# Changes to a nanobody directed at nitrogen regulatory protein P-II

The target was nitrogen regulatory protein P-II from Chitinophagaceae.

Target sequence: MKLLMVTCLKESCNAVAQLFGKASIQVFSMTDVIGKKDGHQASLVDNWFSSGEEEYDSAIIFSFTNEGNAEKAMSLIDEYNDSVSNNFPIRAFVLPVERSNF

Starting nanobody, numbered sequentially along the chain: EVQLVESGGGLVQAGGSLRLSCVASGIMSDRKSYAWYRQPPGNERDWVATIIDDLTFYADSVKGRFTVSRDNAKNTLYLQMNSLEPEDTATYYCWDRAHKIWGQGTLVTVSS

Backbone model:
């Protein structure tokens, strides 16, 4: 089992949902997040939740899914980011689930 | 070598419609992503629309007015542009992600 975790601006959530659907990810969760930057210029963590401005309306979208669906979603997100030129790429992470109660 | 040729641009009054075509000289044989961009006079190239497999995505400025589609049998990408505004005046380019190539562009001029 994998955790697929996606960060993006709130206006990109519909695009993420479409890409998840194409990857057979039908169940996922979303939460609104405020991206913040504390004055350091380059941080991988800060870039995950923002486009480099101080505060942004962002979202985390995530799903517990199988490896195949997660890899398909990663590929679709890469295609989207490469063909959509904007300053706010969708970021995605695939993490192993070490332990769960379900 | 793959080349992209755009056509269908021209002068149109505000509120009018145009359909752009982008014909690939090679085979549009897989389901890779293709995009439309535009460059307004004196400005940088802006993203307009993208097609990935059967999914389509649009810039907010054109959403609801423009439709991207493709016909793989004809190796052709289309952009249907409705309710055109003067701000849509630009040279329109197609982009092939797989080969990382641009077309030569087709000019669209929207008069008020």
């Amino acid at each position: 089992m994998k955790l697929l975790m996606v960060t993006c601006l709130k206006e990109s959530c519909n695009a993420v949902a479409q890409l998840f659907g194409k990857a057979s990810i039908q169940v996922f969760s979303m939460t609104d997040v405020i991206g913040k930057k504390d004055g350091h210029q380059a941080s991988l963590v800060d870039n995950w939740f923002s486009s480099g401005e101080e505060e942004y309306d962002s979202a985390i979208i995530f799903s517990f899914t199988n490896e195949g669906n997660a890899e398909k979603a990663m590929s679709l997100i890469d295609e989207y980011n490469d063909s959509v030129s904007n300053n706010f790429p969708i970021r995605a992470f695939v993490l192993p689930v070490e332990r769960s109660n379900f | 070598e793959v080349q992209l040729v755009e056509s269908g641009g021209g002068l149109v009054q505000a509120g009018g419609s145009l359909r752009l075509s982008c014909v690939a000289s090679g085979i549009m044989s897989d389901r890779k992503s293709y995009a439309w961009y535009r460059q307004p006079p004196g400005n940088e190239r802006d993203w307009v629309a993208t097609i990935i497999d059967d999914l389509t995505f649009y810039a907010d400025s054109v959403k609801g007015r423009f439709t991207v589609s493709r016909d793989n049998a004809k190796n052709t990408l289309y952009l249907q542009m409705n309710s055109l505004e003067p701000e849509d005046t630009a040279t329109y380019y197609c982009w092939d992600r797989a080969h990382k190539i641009w077309g030569q562009g087709t000019l669209v001029t929207v008069s008020s």

All structures were predicted, and the binding outcomes were computed from their interfaces rather than measured.

## Arginine 31 to aspartate and aspartate 53 to arginine

The first candidate changed arginine 31 to aspartate in CDR1 and aspartate 53 to arginine in CDR2, giving a predicted gain that made it the current lead. The binder's Arg31 had only grazed target Glu79, and Asp31 made no steady contact. Position 53 gave up a salt bridge with target Lys22 for one with Glu79, while still lying against Lys22 and now reaching Leu76. The longer, positive side chain plausibly helped, although the two changes were not separated.

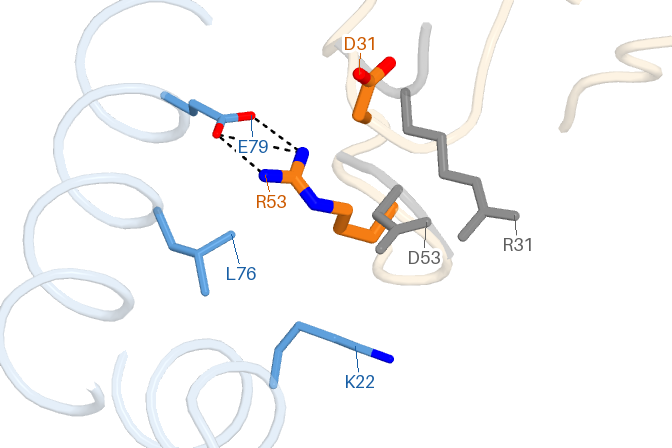
Aspartate 53 to arginine and arginine 31 to aspartate, with old side chains gray, new ones orange, and target Lys22, Leu76 and Glu79 blue. Each close-up shows one of several predicted models, with close polar atoms joined by dashes; the text goes by what most predictions agree on, which may be fewer bonds.

## Lysine 100 to arginine

Changing lysine 100 to arginine in CDR3 left predicted binding about level. The lysine had no stable partner, whereas arginine formed a salt bridge with target Asp82. The extra charge pair brought no evident benefit, and the change was not kept.

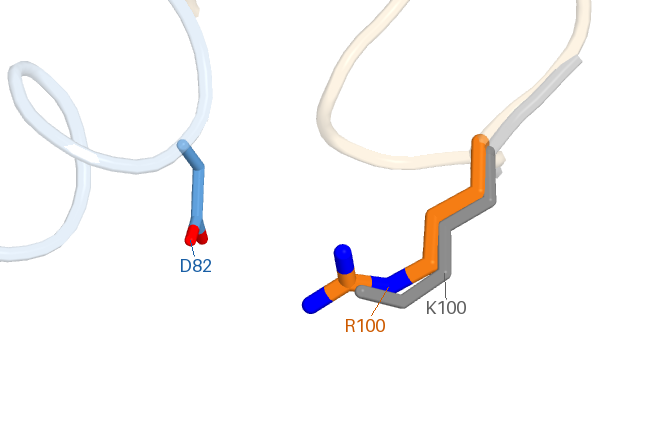
Lysine 100 to arginine, beside target Asp82.

## Arginine 97 to tyrosine

A predicted loss followed the change of arginine 97 to tyrosine in CDR3. Both side chains rested against target Glu79 and Asp82, but the neutral ring could not retain the salt bridge to Asp82. This acidic patch appeared to need charge as well as packing.

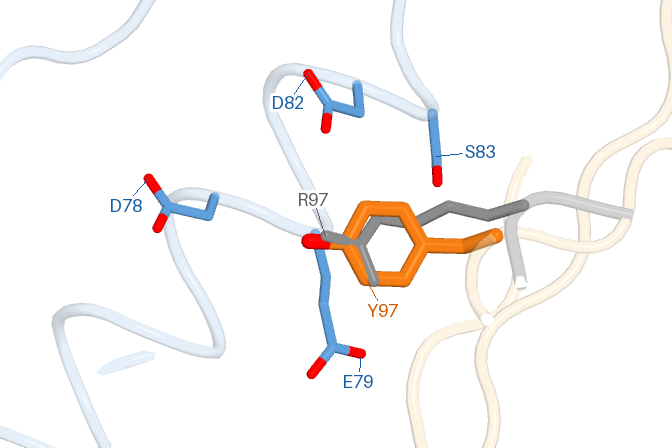
Arginine 97 to tyrosine, with target Asp78, Glu79, Asp82 and Ser83.

## Arginine 53 to lysine

In CDR2, arginine 53 to lysine produced a predicted loss. Lysine preserved the packing against target Lys22 and Leu76 but dropped the salt bridge with Glu79, and renewed contact between binder Phe57 and target Gln18 did not compensate. Arginine's longer reach and broad guanidinium group probably mattered beyond its charge.

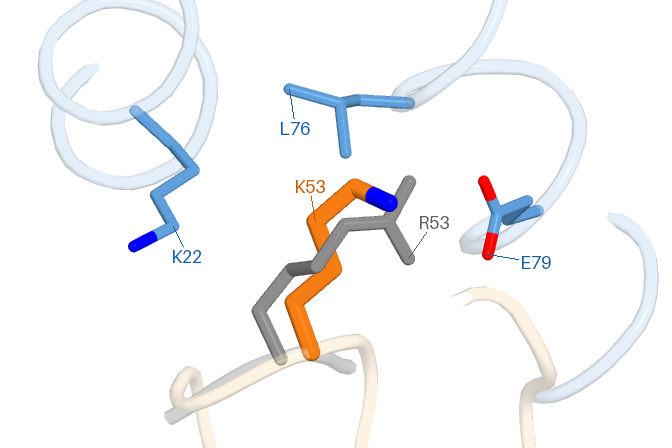
Arginine 53 to lysine, among target Lys22, Leu76 and Glu79.

## Alanine 98 to lysine and lysine 100 to arginine

Pairing alanine 98 to lysine with lysine 100 to arginine in CDR3 brought neither a predicted gain nor a loss. Position 98 had no lasting target contact in either form, and Arg100 again paired with target Asp82. The current lead stood.

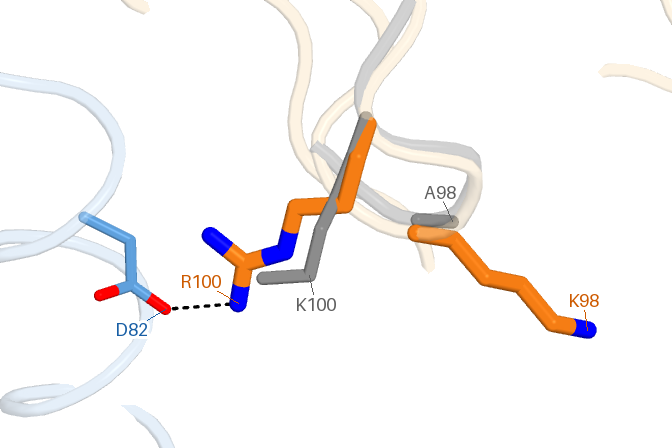
Alanine 98 to lysine and lysine 100 to arginine, with target Asp82.

## Serine 33 to glutamine and aspartate 54 to asparagine

This candidate combined serine 33 to glutamine in CDR1 with aspartate 54 to asparagine in CDR2, and suffered a large predicted loss. In the current lead, Ser33 hydrogen-bonded to target Glu79 and Asp54 formed a salt bridge with target Lys22. The candidate could not be placed reliably, so its contacts were unknown. Added length at 33, lost charge at 54, or both may have been responsible.

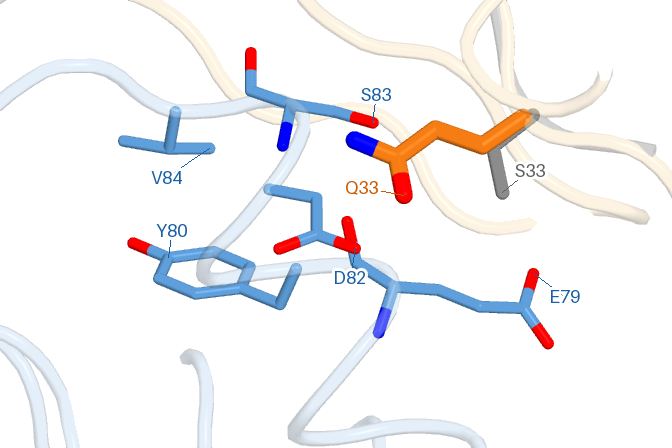
Serine 33 to glutamine, overlaid on the earlier design's pose near target Glu79, Tyr80 and Ser83.

## Arginine 97 to lysine

Changing arginine 97 to lysine caused a large predicted loss. Lysine kept the salt bridge and packing with target Asp82 but no longer lay against Glu79, which also lost its hydrogen bond to binder Ser33. Binder Thr50 gained a hydrogen bond to target Ser83, and binder Phe57 met target Gln18. Since tyrosine had kept both packing contacts and cost less, spanning the two acidic residues may have mattered more than charge alone.

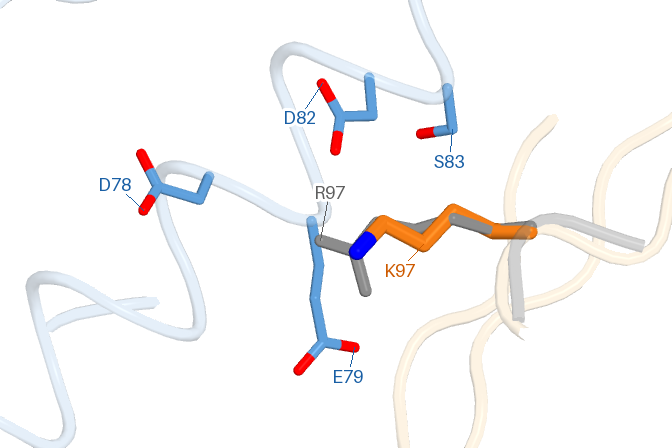
Arginine 97 to lysine, with target Asp78, Glu79, Asp82 and Ser83.

## Serine 33 to tyrosine and tryptophan 95 to asparagine

With serine 33 to tyrosine in CDR1 and tryptophan 95 to asparagine in CDR3, the predicted loss was large. Ser33 had bonded to target Glu79, while binder Trp95 had only brushed target Asp82. No dependable binding arrangement emerged. A ring at 33 might have crowded the target helix, and removing tryptophan might have unsettled the binder's own packing.

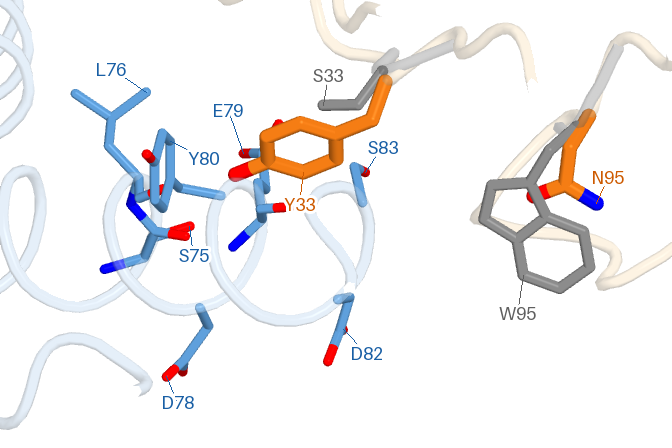
Serine 33 to tyrosine and tryptophan 95 to asparagine, laid onto the earlier pose near target Glu79, Asp82 and Ser83.

## Alanine 35 to serine and aspartate 54 to tyrosine

Alanine 35 to serine in CDR1, together with aspartate 54 to tyrosine in CDR2, led to a large predicted loss. The binder's Ala35 had scarcely touched target Ser83, while its Asp54 had offered target Lys22 a negative charge that tyrosine lacks. Losing that pairing was a plausible cause, but the modelled complex was uncertain and neither change was tested alone.

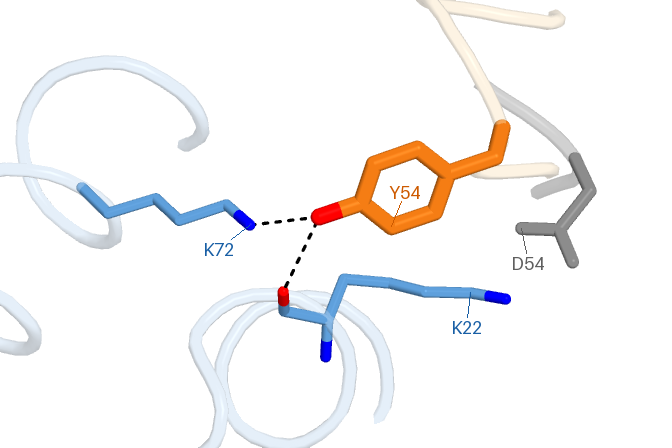
Aspartate 54 to tyrosine, with target Lys22 and Lys72.

## Threonine 50 to asparagine

The CDR2 change of threonine 50 to asparagine resulted in a large predicted loss. Threonine had hydrogen-bonded to the backbone of target Ser83 and nestled against Ser83 and Val84. Asparagine yielded no trustworthy pose, suggesting that its amide could not replace a compact pairing of hydroxyl and methyl groups at the helix end.

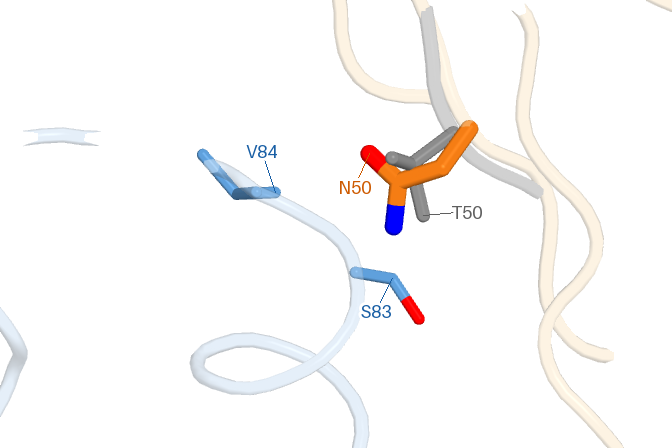
Threonine 50 to asparagine, superimposed on the earlier pose beside target Ser83 and Val84.

## Serine 33 to lysine

Serine 33 to lysine, made alone, gave a large predicted loss. Lysine could in principle have replaced serine's hydrogen bond to target Glu79 with a salt bridge, yet the binder found no reliable placement. The site probably lacked room for a long side chain, even one of complementary charge.

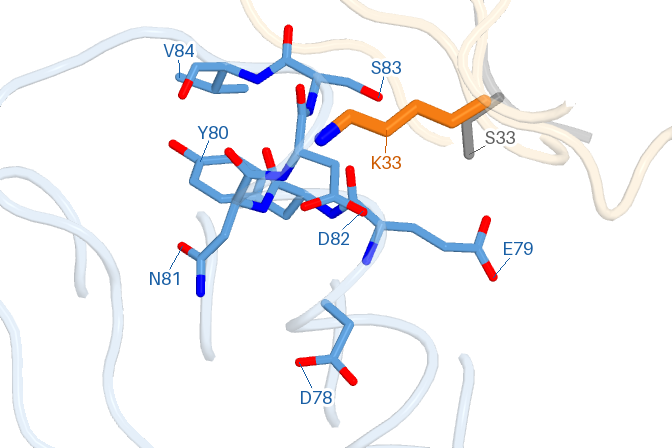
Serine 33 to lysine, laid onto the earlier pose along target Asp78 to Val84.

## Serine 33 to threonine

Changing serine 33 to threonine gave a predicted gain, and this candidate became the current lead. The hydrogen bond to target Glu79 survived. Binder Thr50 shifted its hydrogen bond from the backbone of target Ser83 to the side chain, and binder Phe57 regained contact with target Gln18. Threonine's branching may have steadied the hydroxyl while adding little bulk.

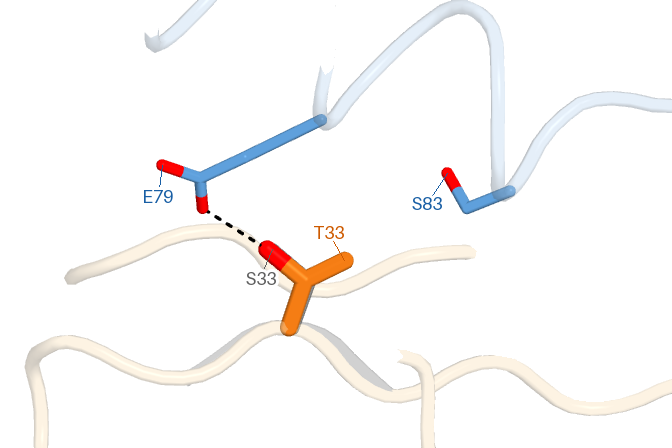
Serine 33 to threonine, with target Glu79 and Ser83.

## Aspartate 54 to valine and leucine 55 to alanine

Two CDR2 changes, aspartate 54 to valine and leucine 55 to alanine, together brought a large predicted loss. Asp54 had paired with target Lys22, and Leu55 had covered target Gln18, Leu19 and Lys22. The new complex could not be modelled with confidence. Removing both a charge and nonpolar surface presumably loosened the hold on this helix, though their shares were unresolved.

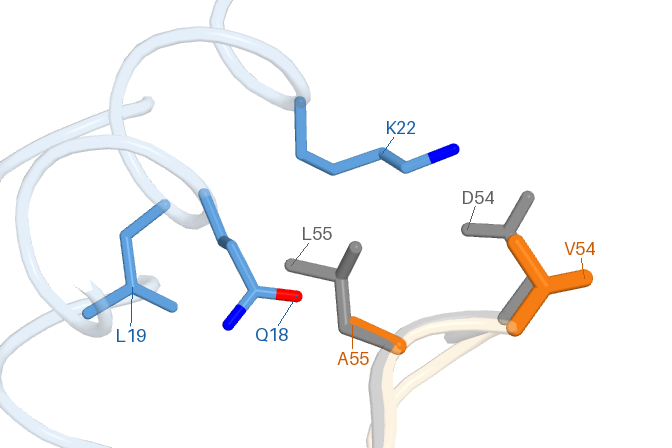
Aspartate 54 to valine and leucine 55 to alanine, overlaid on the earlier pose with target Gln18, Leu19 and Lys22.

## Threonine 33 to asparagine

For threonine 33 to asparagine, the outcome was a large predicted loss. Asparagine still hydrogen-bonded to target Glu79 and also pressed against it. Elsewhere, binder Tyr37 lost its bond to the backbone of target Ser85, binder Trp95 lost its packing against target Asp82, and binder Thr50 reverted to the backbone of target Ser83. The larger amide seemed to keep the local bond at the expense of the surrounding fit.

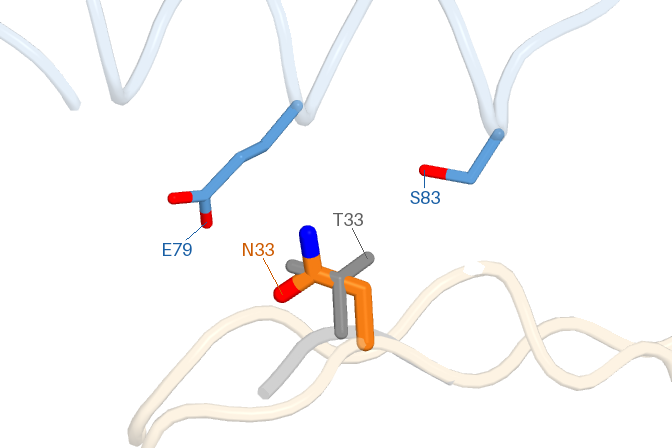
Threonine 33 to asparagine, with target Glu79 and Ser83.

## Lysine 100 to arginine alongside Thr33

Applied to the current lead, lysine 100 to arginine made no appreciable predicted difference. A glancing contact with target Asp82 became a salt bridge. It may have added little because binder Arg97 already paired with that aspartate.

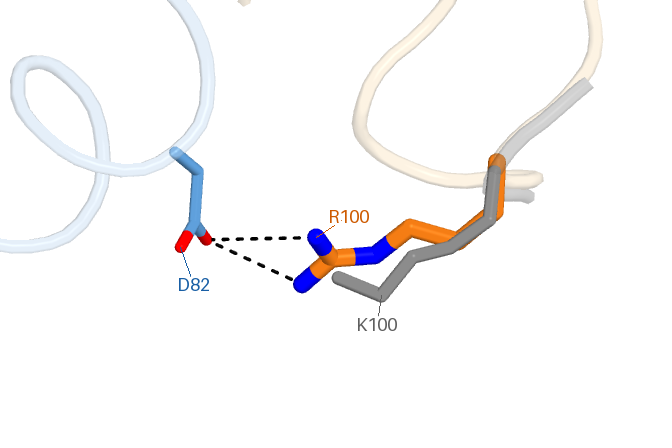
Lysine 100 to arginine, next to target Asp82.

## Threonine 33 to alanine and arginine 53 to glutamate

The candidate carrying threonine 33 to alanine and arginine 53 to glutamate showed a predicted loss. Ala33 lacked a hydroxyl but touched target Glu79 and made a backbone hydrogen bond to it. Glu53 formed salt bridges with target Lys22 and Lys72, relieving the like-charge approach of Arg53 to Lys72 but abandoning Leu76 and Glu79. Binder Lys32 and Arg97 gained salt bridges to target Glu79, while binder Trp95 lost its packing against target Asp82 and Ser83. The added charge pairs apparently did not offset what was lost, though neither change could be blamed alone.

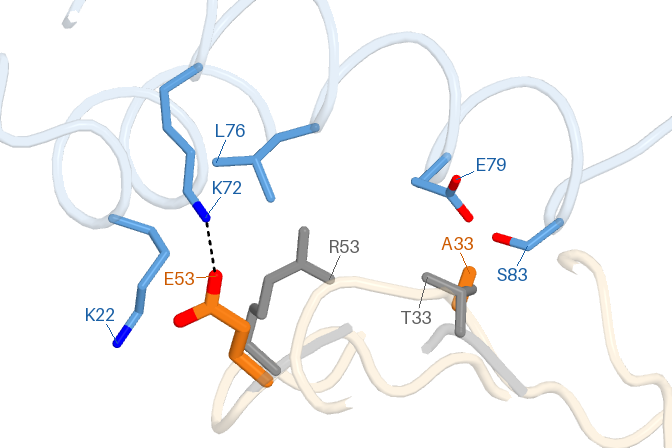
Threonine 33 to alanine and arginine 53 to glutamate, with target Lys22, Lys72, Leu76, Glu79 and Ser83.

## The changes carried forward

The best design combined arginine 31 to aspartate, serine 33 to threonine and aspartate 53 to arginine. It showed a large predicted gain over the starting nanobody, with a confidently modelled interface.

Final sequence: EVQLVESGGGLVQAGGSLRLSCVASGIMSDDKTYAWYRQPPGNERDWVATIIRDLTFYADSVKGRFTVSRDNAKNTLYLQMNSLEPEDTATYYCWDRAHKIWGQGTLVTVSS

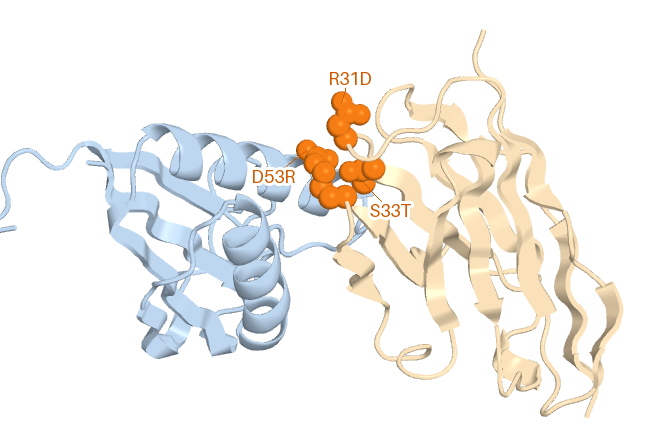
The final complex, with the target pale blue, the binder pale orange and side chains differing from the start as orange spheres.

Around target Glu79, Asp82 and Ser83, the predictions favored small hydroxyl side chains and arginines on the binder. Threonine did best at 33 and surpassed asparagine at 50, while arginine at 53 and 97 combined packing with a salt bridge. Facing the target helix bearing Lys22, they favored retaining acidic Asp54 and nonpolar Leu55, although that evidence came only from paired changes. Binder Tyr37, Trp47, Ile52, Phe57 and Trp95 supplied the remaining, largely aromatic, contacts, but none was varied alone.

The predictions argued against side chains larger than threonine at 33, lysine in place of either arginine, and tyrosine at 97. They gave no reason to add salt bridges for their own sake, as at position 100, and favored charge where it came with a close fit.